Edits to a minibinder against a Gemmatimonadota Nudix hydrolase domain-containing protein

The target was a Nudix hydrolase domain-containing protein from Gemmatimonadota.

Target sequence: MSHSPFRIQVTRRRKKNRKSQPRAQRETSAGGVVFRRGPDGHVRFLLIRDSYKNWGFPKGHLESNEPPADAARREVTEETGLNELVLHGPIKVIDWYFRFRGKTIHKYCHFFLFESRRGEPVPEEAEGITACVWHPFDEAQQVVSYDNARDVLQQAAEMQQALVQA

Starting binder sequence: SNDFETVFIYRGETIELDDDEIRALVRRRYRQPRRLPPGFSSADQMVDFVMTSLNRGDFELEVGDERDTSAAGQLARILAFILDELRQ

A model of the two together, with the target as the first chain:
Amino acid sequence: MSHSPFRIQVTRRRKKNRKSQPRAQRETSAGGVVFRRGPDGHVRFLLIRDSYKNWGFPKGHLESNEPPADAARREVTEETGLNELVLHGPIKVIDWYFRFRGKTIHKYCHFFLFESRRGEPVPEEAEGITACVWHPFDEAQQVVSYDNARDVLQQAAEMQQALVQA
Amino acid sequence: SNDFETVFIYRGETIELDDDEIRALVRRRYRQPRRLPPGFSSADQMVDFVMTSLNRGDFELEVGDERDTSAAGQLARILAFILDELRQ
Repeated sequence: MSHSPFRIQVTRRRKKNRKSQPRAQRETSAGGVVFRRGPDGHVRFLLIRDSYKNWGFPKGHLESNEPPADAARREVTEETGLNELVLHGPIKVIDWYFRFRGKTIHKYCHFFLFESRRGEPVPEEAEGITACVWHPFDEAQQVVSYDNARDVLQQAAEMQQALVQA
Repeated sequence: SNDFETVFIYRGETIELDDDEIRALVRRRYRQPRRLPPGFSSADQMVDFVMTSLNRGDFELEVGDERDTSAAGQLARILAFILDELRQ
């Protein structure tokens, strides 16, 4: 998607009077770690690059009443064009808090492991994706930009290896 | 101290963080020393840089590429990274 400006507006203010604690509002996203076994037998993981040249996994917000696994599948397809995905299960949920206009938001992101056996990923520019690249695990660990994504990748690889040994 | 909060508007979203949260996010980003840009030798120096910059008041940053080595450019990329990570 073509976005207007890459600008950050910064407004600094003294914190408000100590407030009653409103209940945290939830924001939930889901994403997928996608692996493929190449014709050489080696497993590779899909990384996508955003418009800021940061590498990570496809993910996005849940739609109304959408189960997280369905959201993860949908977001993988929307951002990469990959349609034929085998779900292998949840990897982990990451969560954190931040505040917005006096409200506390508790943000969750659910990650799921998918296997893709065919089809070429195409970065969906309308979603801000500028590249899709397959990497072996060790390279993927070096390429991912965010620490929380690196942790997710570690657990995804452990899950994938357990599938082979089963 | 944790007497201030900062409101960021970036890519159509508004995120509020207090100073403790900003310090923690910056420190986490630079936990690995190889991520430090030239001129910084520790995560603590990066935290000081960010917090000092935020204490200057209200402003707007343009997020450029890695070739922009100015203080404003570095600050914009650090903040964009943190905010993008929270959005994800």

All structures and binding effects described here were predicted by computation, and none was measured.

Round 1. E5G+Q32M was applied to the starting design, the first parent. Binder Glu5, in strand 1, paired its backbone with target Arg13, formed a salt bridge to it and lay against Lys15; binder loop residue Gln32 only grazed target Asp147 and Arg150. The variant ranked about level with the parent, which was retained. Gly5 kept the backbone pairing and Met32 found no stable partner, suggesting that the main chain mattered more than the side chain at position 5.

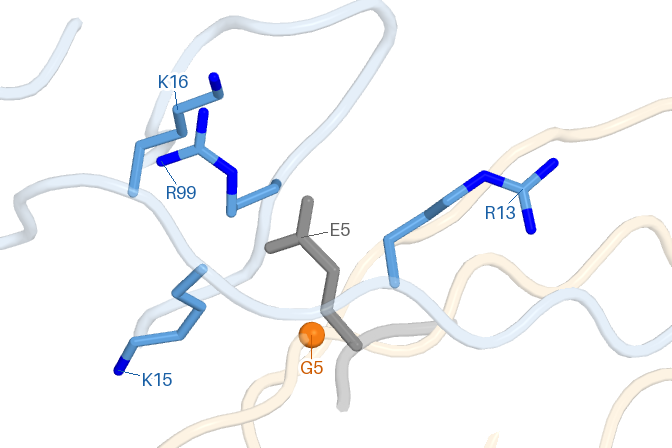
E5G is shown with target Arg13, Lys15, Lys16 and Arg99, with the old side chain in gray, the new one in orange and target residues in blue. Only one of the repeated predictions is pictured each time, with dashes for its possible hydrogen bonds; some don't hold up in repeat predictions, and the text doesn't count them.

Round 2. In G57K+E85D, binder loop residue Gly57 had been marginally in contact with target Val10 and Arg12, while Glu85 in helix 3 rested on target Tyr146 and hydrogen-bonded to Asn148. Computed binding was essentially unchanged, and neither edit was kept. Lys57 made no lasting contact, and the shorter Asp85 held Tyr146 but no longer reached Asn148. That hydrogen bond therefore appeared dispensable.

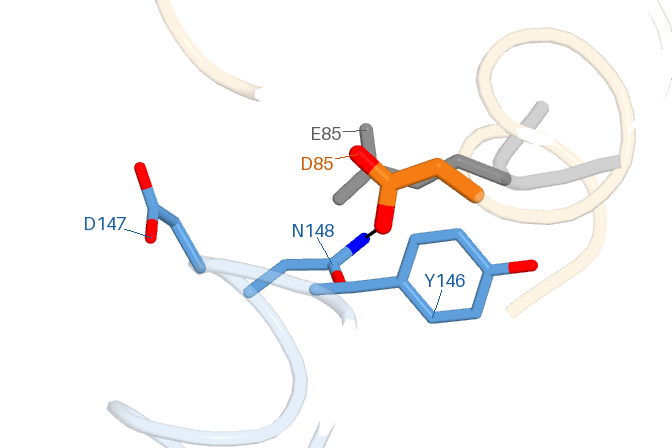
E85D is shown with target Tyr146, Asp147 and Asn148.

Round 3. N2R+L61M altered two binder residues that bonded through their backbones: Asn2, near the N terminus, to target Lys15, and Leu61, in strand 3, to target Ile8. The pair scored below the parent and was dropped. The complex could not be modelled reliably, so the cause remained unclear, although an added arginine might be repelled by the basic target stretch around Lys15.

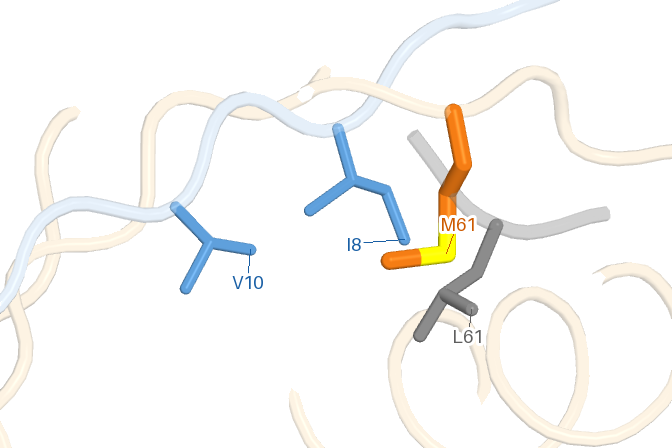
L61M is shown with target Ile8 and Val10.

Round 4. Q32M+R87L changed the peripheral binder Gln32 together with Arg87 in helix 3, whose backbone hydrogen-bonded to target Lys107. The calculation strongly favored this variant, and it became the parent. Met32 again had no stable partner, and Leu87 only brushed target Phe98 and Lys107. Elsewhere, binder Val7 packed against target Arg13, binder Glu62 formed a salt bridge with target Arg7, and binder Asp84 hydrogen-bonded to target Asn54. Removing a positive charge near Lys107 may have helped the helix settle. Round 1 made R87L the likelier contributor, but it was never tested alone.

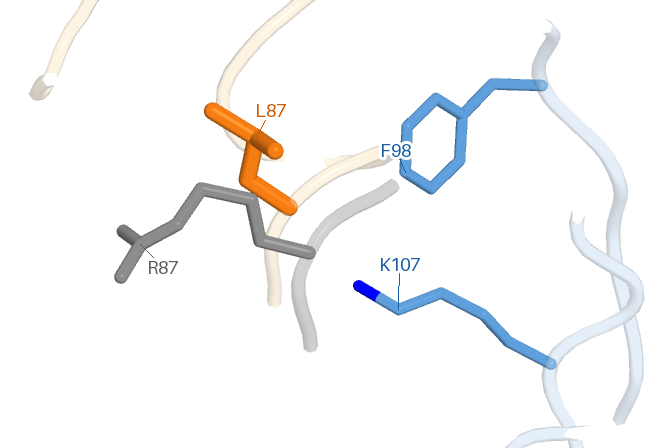
R87L is shown with target Phe98 and Lys107.

Round 5. E5S+Q88V replaced binder Glu5, now salt-bridged to target Arg13 and Arg18, and the C-terminal Gln88. In this parent, Gln88 lay against target Lys59, Trp96 and Tyr146, hydrogen-bonded to Asn148, and bound Lys59 and Lys107 through its backbone. Computed binding went down sharply, and the parent stood. Ser5 retained only the backbone pairing, while Val88 made glancing contact with target Ser29, His61 and Lys107. Since glycine had been tolerated at position 5, the likelier cause was that a short, nonpolar valine could not replace glutamine's network.

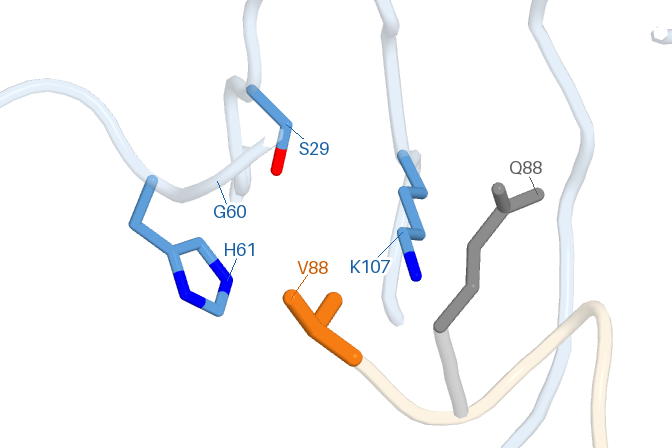
Q88V is shown with target Ser29, Gly60, His61 and Lys107, with the old binder superimposed on the new pose.

Round 6. E5W+E16H replaced two binder glutamates that formed salt bridges with target Arg13. Glu16, in strand 2, also paired with the backbone of target Arg99 and hydrogen-bonded to that of Gly102. The variant ranked lower and was discarded. Both new residues kept their backbone pairing and packed against target Arg99, with Trp5 also touching Lys15. Aromatic packing apparently did not compensate for the loss of negative charge on this basic surface.

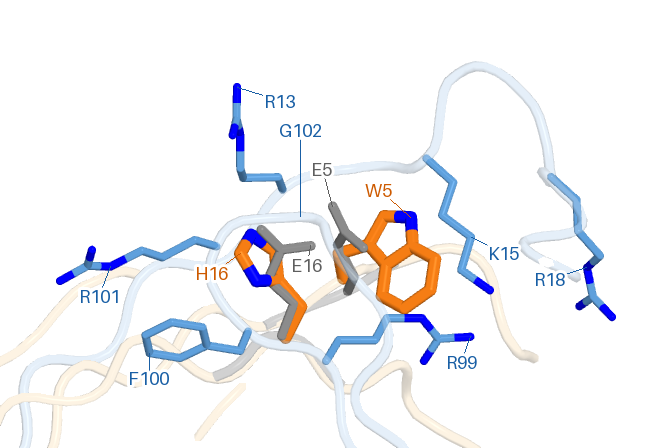
E5W and E16H are shown with target Arg13, Lys15, Arg18 and Arg99 to Gly102.

Round 7. I9T+R29F involved binder Ile9 in strand 1, which paired with and packed against target Gln9, and Arg29 in helix 1, which hydrogen-bonded to the backbone of target Ser145. The combination was disfavored by the calculation and was not kept. Thr9 preserved the isoleucine's contacts, but Phe29 had no steady partner, and the salt bridge from binder Arg31 to target Asp147 disappeared. The loss of polar contacts on that side was the more plausible cause.

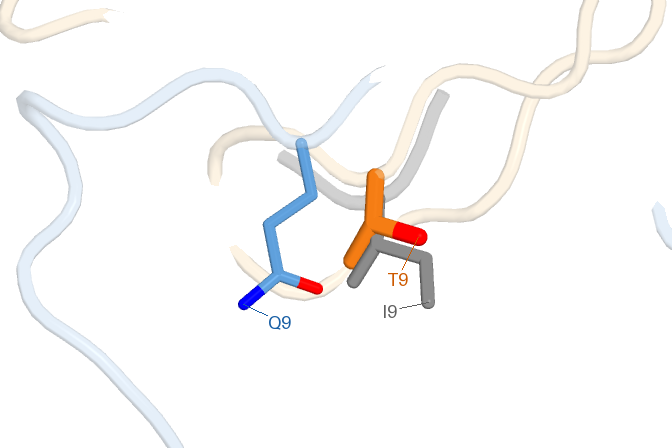
I9T is shown with target Gln9.

Round 8. R11F changed only binder Arg11, which sat in the loop after strand 1 and rested on target Tyr52. It scored far below the parent and was rejected. Phe11 packed against target Phe6 as well as Tyr52, while binder Glu16 lost its bond to target Gly102 and binder Asp84 its packing on target Asn54. The local contacts did not explain so large a drop; arginine's charge or flexible reach may have been needed.

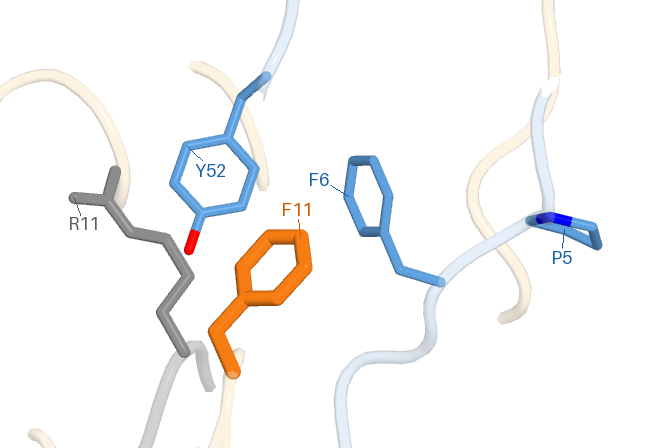
R11F is shown with target Pro5, Phe6 and Tyr52.

Round 9. D19Q+Q88E edited binder Asp19 in helix 1, salt-bridged to target Arg12, and Gln88, which sat among target Lys59, Trp96, Tyr146 and Asn148. Together the edits were expected to hurt binding severely, so the parent remained. Gln19 scarcely reached Arg12. Glu88 gained a salt bridge to Lys59, but lost Trp96, Tyr146 and Asn148 and brought its charge near target Asp50. Either edit could have been responsible, and the mixed charges around position 88 may suit a neutral amide better than an acid.

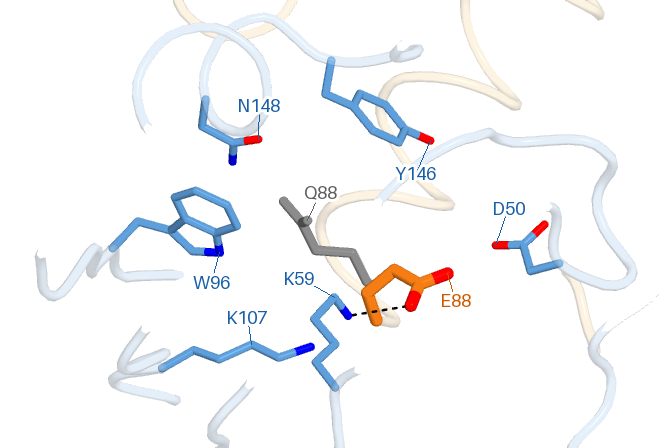
Q88E is shown with target Asp50, Lys59, Trp96, Lys107, Tyr146 and Asn148.

Round 10. In E21A+L86D, binder Glu21 in helix 1 had formed a salt bridge with target Arg99. Binder Leu86 in helix 3 had packed against target Phe98 and bonded through its backbone to Trp96 and Lys107. Computed binding went down, and both edits were dropped. The binder shifted, leaving Ala21 without a partner and Asp86 only near target Tyr146, and binder Glu16 no longer paired with Arg99. Placing a charge against an aromatic surface probably added to the cost of the lost salt bridge.

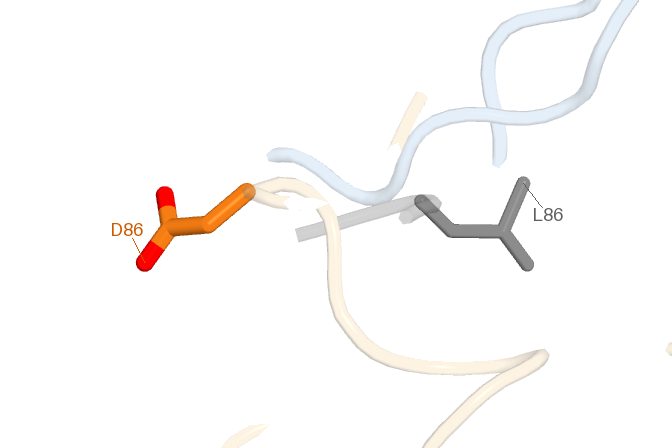
L86D is shown with the old binder superimposed on the new pose, with no target residue near enough to be drawn.

Round 11. T6V+E16A replaced binder Thr6 in strand 1, hydrogen-bonded to target Arg12, and Glu16, whose side chain engaged target Arg13 and Gly102. This variant ranked below the parent and was set aside. Val6 made only slight contact with target Val10 to Arg12, and Ala16 kept just the backbone pairing with target Arg99. As in round 6, the decline accompanied removal of Glu16, suggesting that its carboxylate was useful, though neither round isolated it.

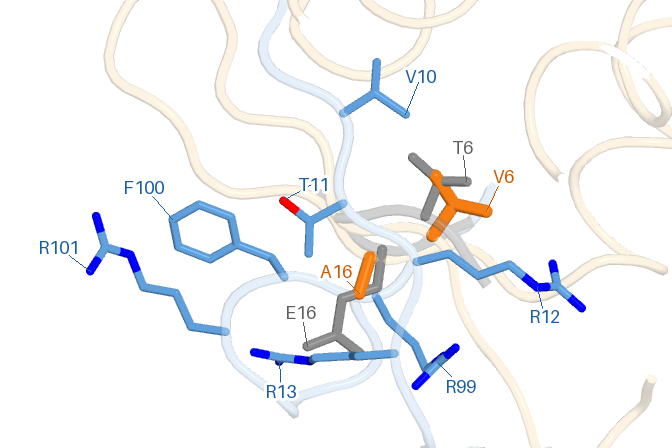
T6V and E16A are shown with target Val10 to Arg13 and Arg99 to Arg101.

Round 12. I9T+T14E changed binder Ile9, paired with target Gln9, and Thr14 in strand 2, which lay at the fringe of target Arg99 and Phe100. The variant scored above the parent and replaced it. Thr9 kept the contacts with Gln9, as suits another beta-branched residue in a strand. Glu14 lay loosely near Arg99, Phe100 and Arg101 without forming a salt bridge. Longer-range attraction to those arginines may have contributed, but the contacts did not show which edit mattered.

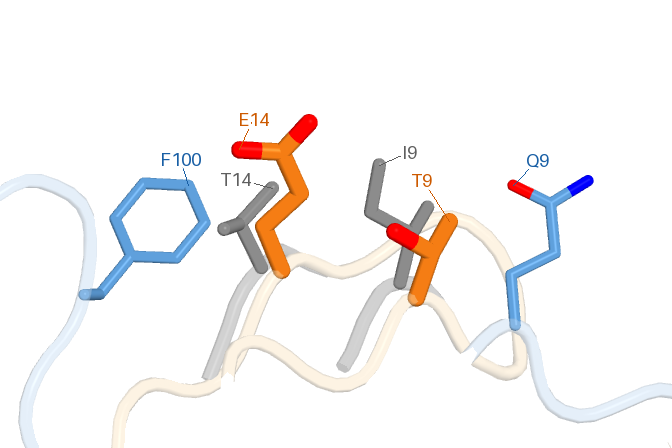
I9T and T14E are shown with target Gln9 and Phe100.

Round 13. F8Y+L79R altered binder Phe8 in strand 1, packed against target Ile8 and Val10, and Leu79 in helix 3, which just reached target Ile8. The calculation strongly disfavored the pair, and the parent was kept. No dependable binding arrangement emerged. Adding a hydroxyl and a charge to this hydrophobic region may have disturbed the interface or the binder's own fold.

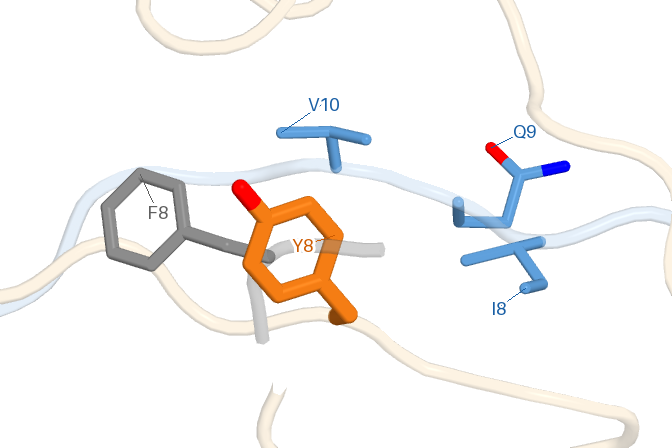
F8Y is shown with target Ile8, Gln9 and Val10.

Round 14. R11G+E14W replaced binder Arg11, resting on target Tyr52, and Glu14, loosely adjacent to target Arg99 to Arg101. The variant ranked much lower and was not carried forward. Gly11 lost Tyr52 and only skimmed target Pro5 and Arg7, whereas Trp14 packed against Arg101 and paired with its backbone. In light of round 8, losing Arg11 probably outweighed those additions, although removing the charge at position 14 could also have counted.

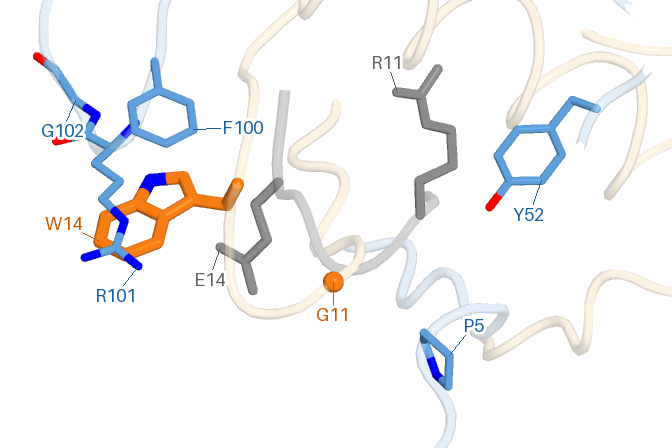
R11G and E14W are shown with target Pro5, Tyr52, Phe100, Arg101 and Gly102.

Round 15. D19Y+E85R exchanged two binder acids: Asp19, salt-bridged to target Arg12, and Glu85, packed against target Tyr146. Computed binding fell steeply, leaving the parent in place. Tyr19 hardly engaged Arg12, and Arg85 kept Tyr146 but placed a positive charge near target Lys59. Both changes plausibly worsened the charge match, consistent with the tolerance of Asp85 in round 2 and the decline when Asp19 was replaced in round 9.

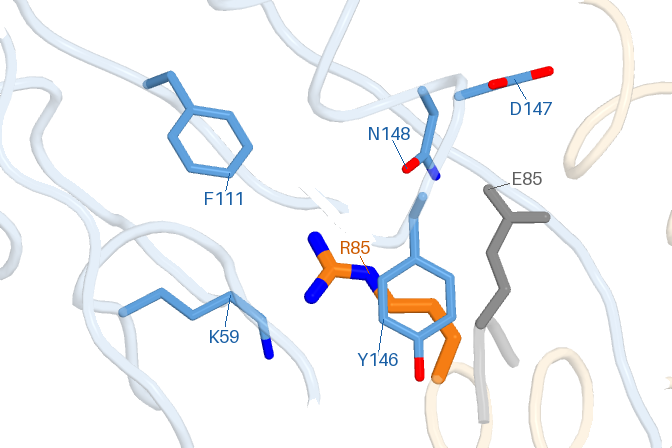
E85R is shown with target Lys59, Phe111, Tyr146, Asp147 and Asn148.

Round 16. T6I changed only binder Thr6, the strand 1 residue hydrogen-bonded to target Arg12. It ranked higher and became the parent. Ile6 packed against Arg12, while binder Val7, Glu16 and Arg29 gained packing on target Arg13, Arg99 and Asp147, respectively. Isoleucine probably covered the aliphatic part of Arg12 while binder Asp19 still met its charge. The shorter valine in round 11 had made little contact there, and its effect was confounded by E16A.

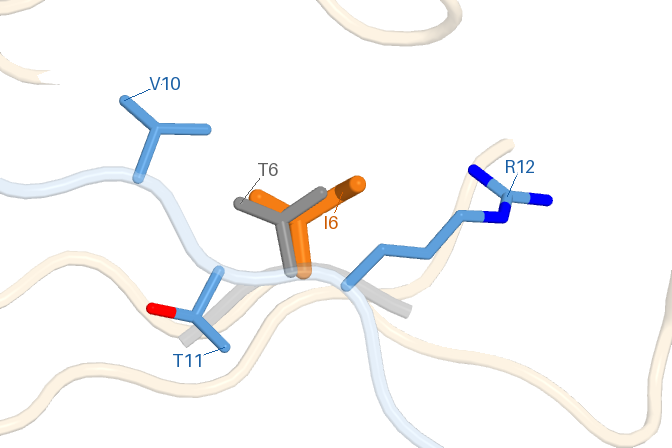
T6I is shown with target Val10, Thr11 and Arg12.

Round 17. R11E reversed the charge of binder Arg11, which still lay against target Tyr52. The edit was expected to hurt binding greatly and was rejected. The prediction gave no reliable complex to inspect. With phenylalanine and glycine also disfavored, the position appeared to need arginine's combination of length and positive charge, despite the many basic residues on the target.

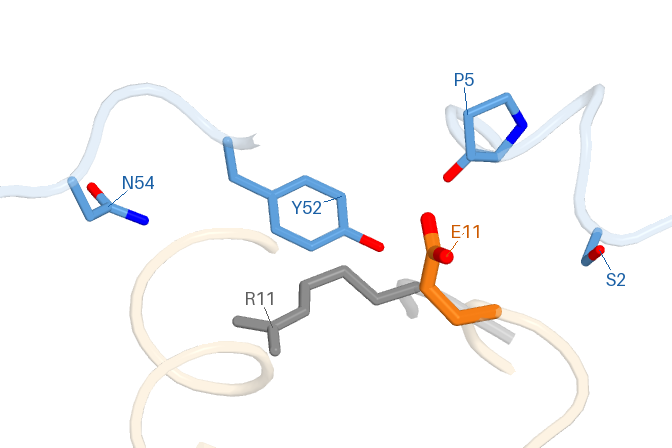
R11E is shown with target Ser2, Pro5, Tyr52 and Asn54.

The best design came from round 16 and carried T6I+I9T+T14E+Q32M+R87L. It ranked far above the starting design, and its interface was predicted with confidence.

Final binder sequence: SNDFEIVFTYRGEEIELDDDEIRALVRRRYRMPRRLPPGFSSADQMVDFVMTSLNRGDFELEVGDERDTSAAGQLARILAFILDELLQ

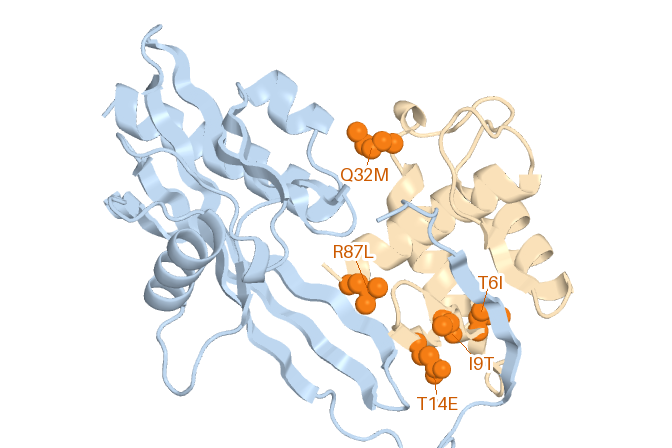
The final complex is shown with the target in pale blue, the binder in pale orange and the side chains that differ from the start as orange spheres.

The predictions favored a binder that paired strands 1 and 3 with the target segment from Phe6 to Lys15, and strand 2 with target Arg99. Nonpolar side chains suited much of this framework: binder Ile6 on target Arg12, binder Phe8 on target Ile8 and Val10, and binder Leu86 on target Phe98. Binder positions 5 and 9, which paired through the backbone, tolerated some side-chain variation.

Around that core, the calculations favored binder acids facing the target's arginines: Glu16 at Arg13, Asp19 at Arg12 and Glu21 at Arg99, with Glu14 near Arg101. They also favored keeping binder Arg11 on target Tyr52, binder Arg29 near target Asp147, and a neutral, polar Gln88 among target Lys59, Trp96, Tyr146 and Asn148, preceded by leucine rather than arginine.

The changes to avoid, on these predictions, were replacing binder Arg11 or Gln88, removing the acids at 16, 19 and 21, adding polarity at 8, 79 or 86, and placing a positive charge at 85. Only the preferences for Ile6 and Arg11 rested on single edits; the others were inferred from paired edits and were less certain.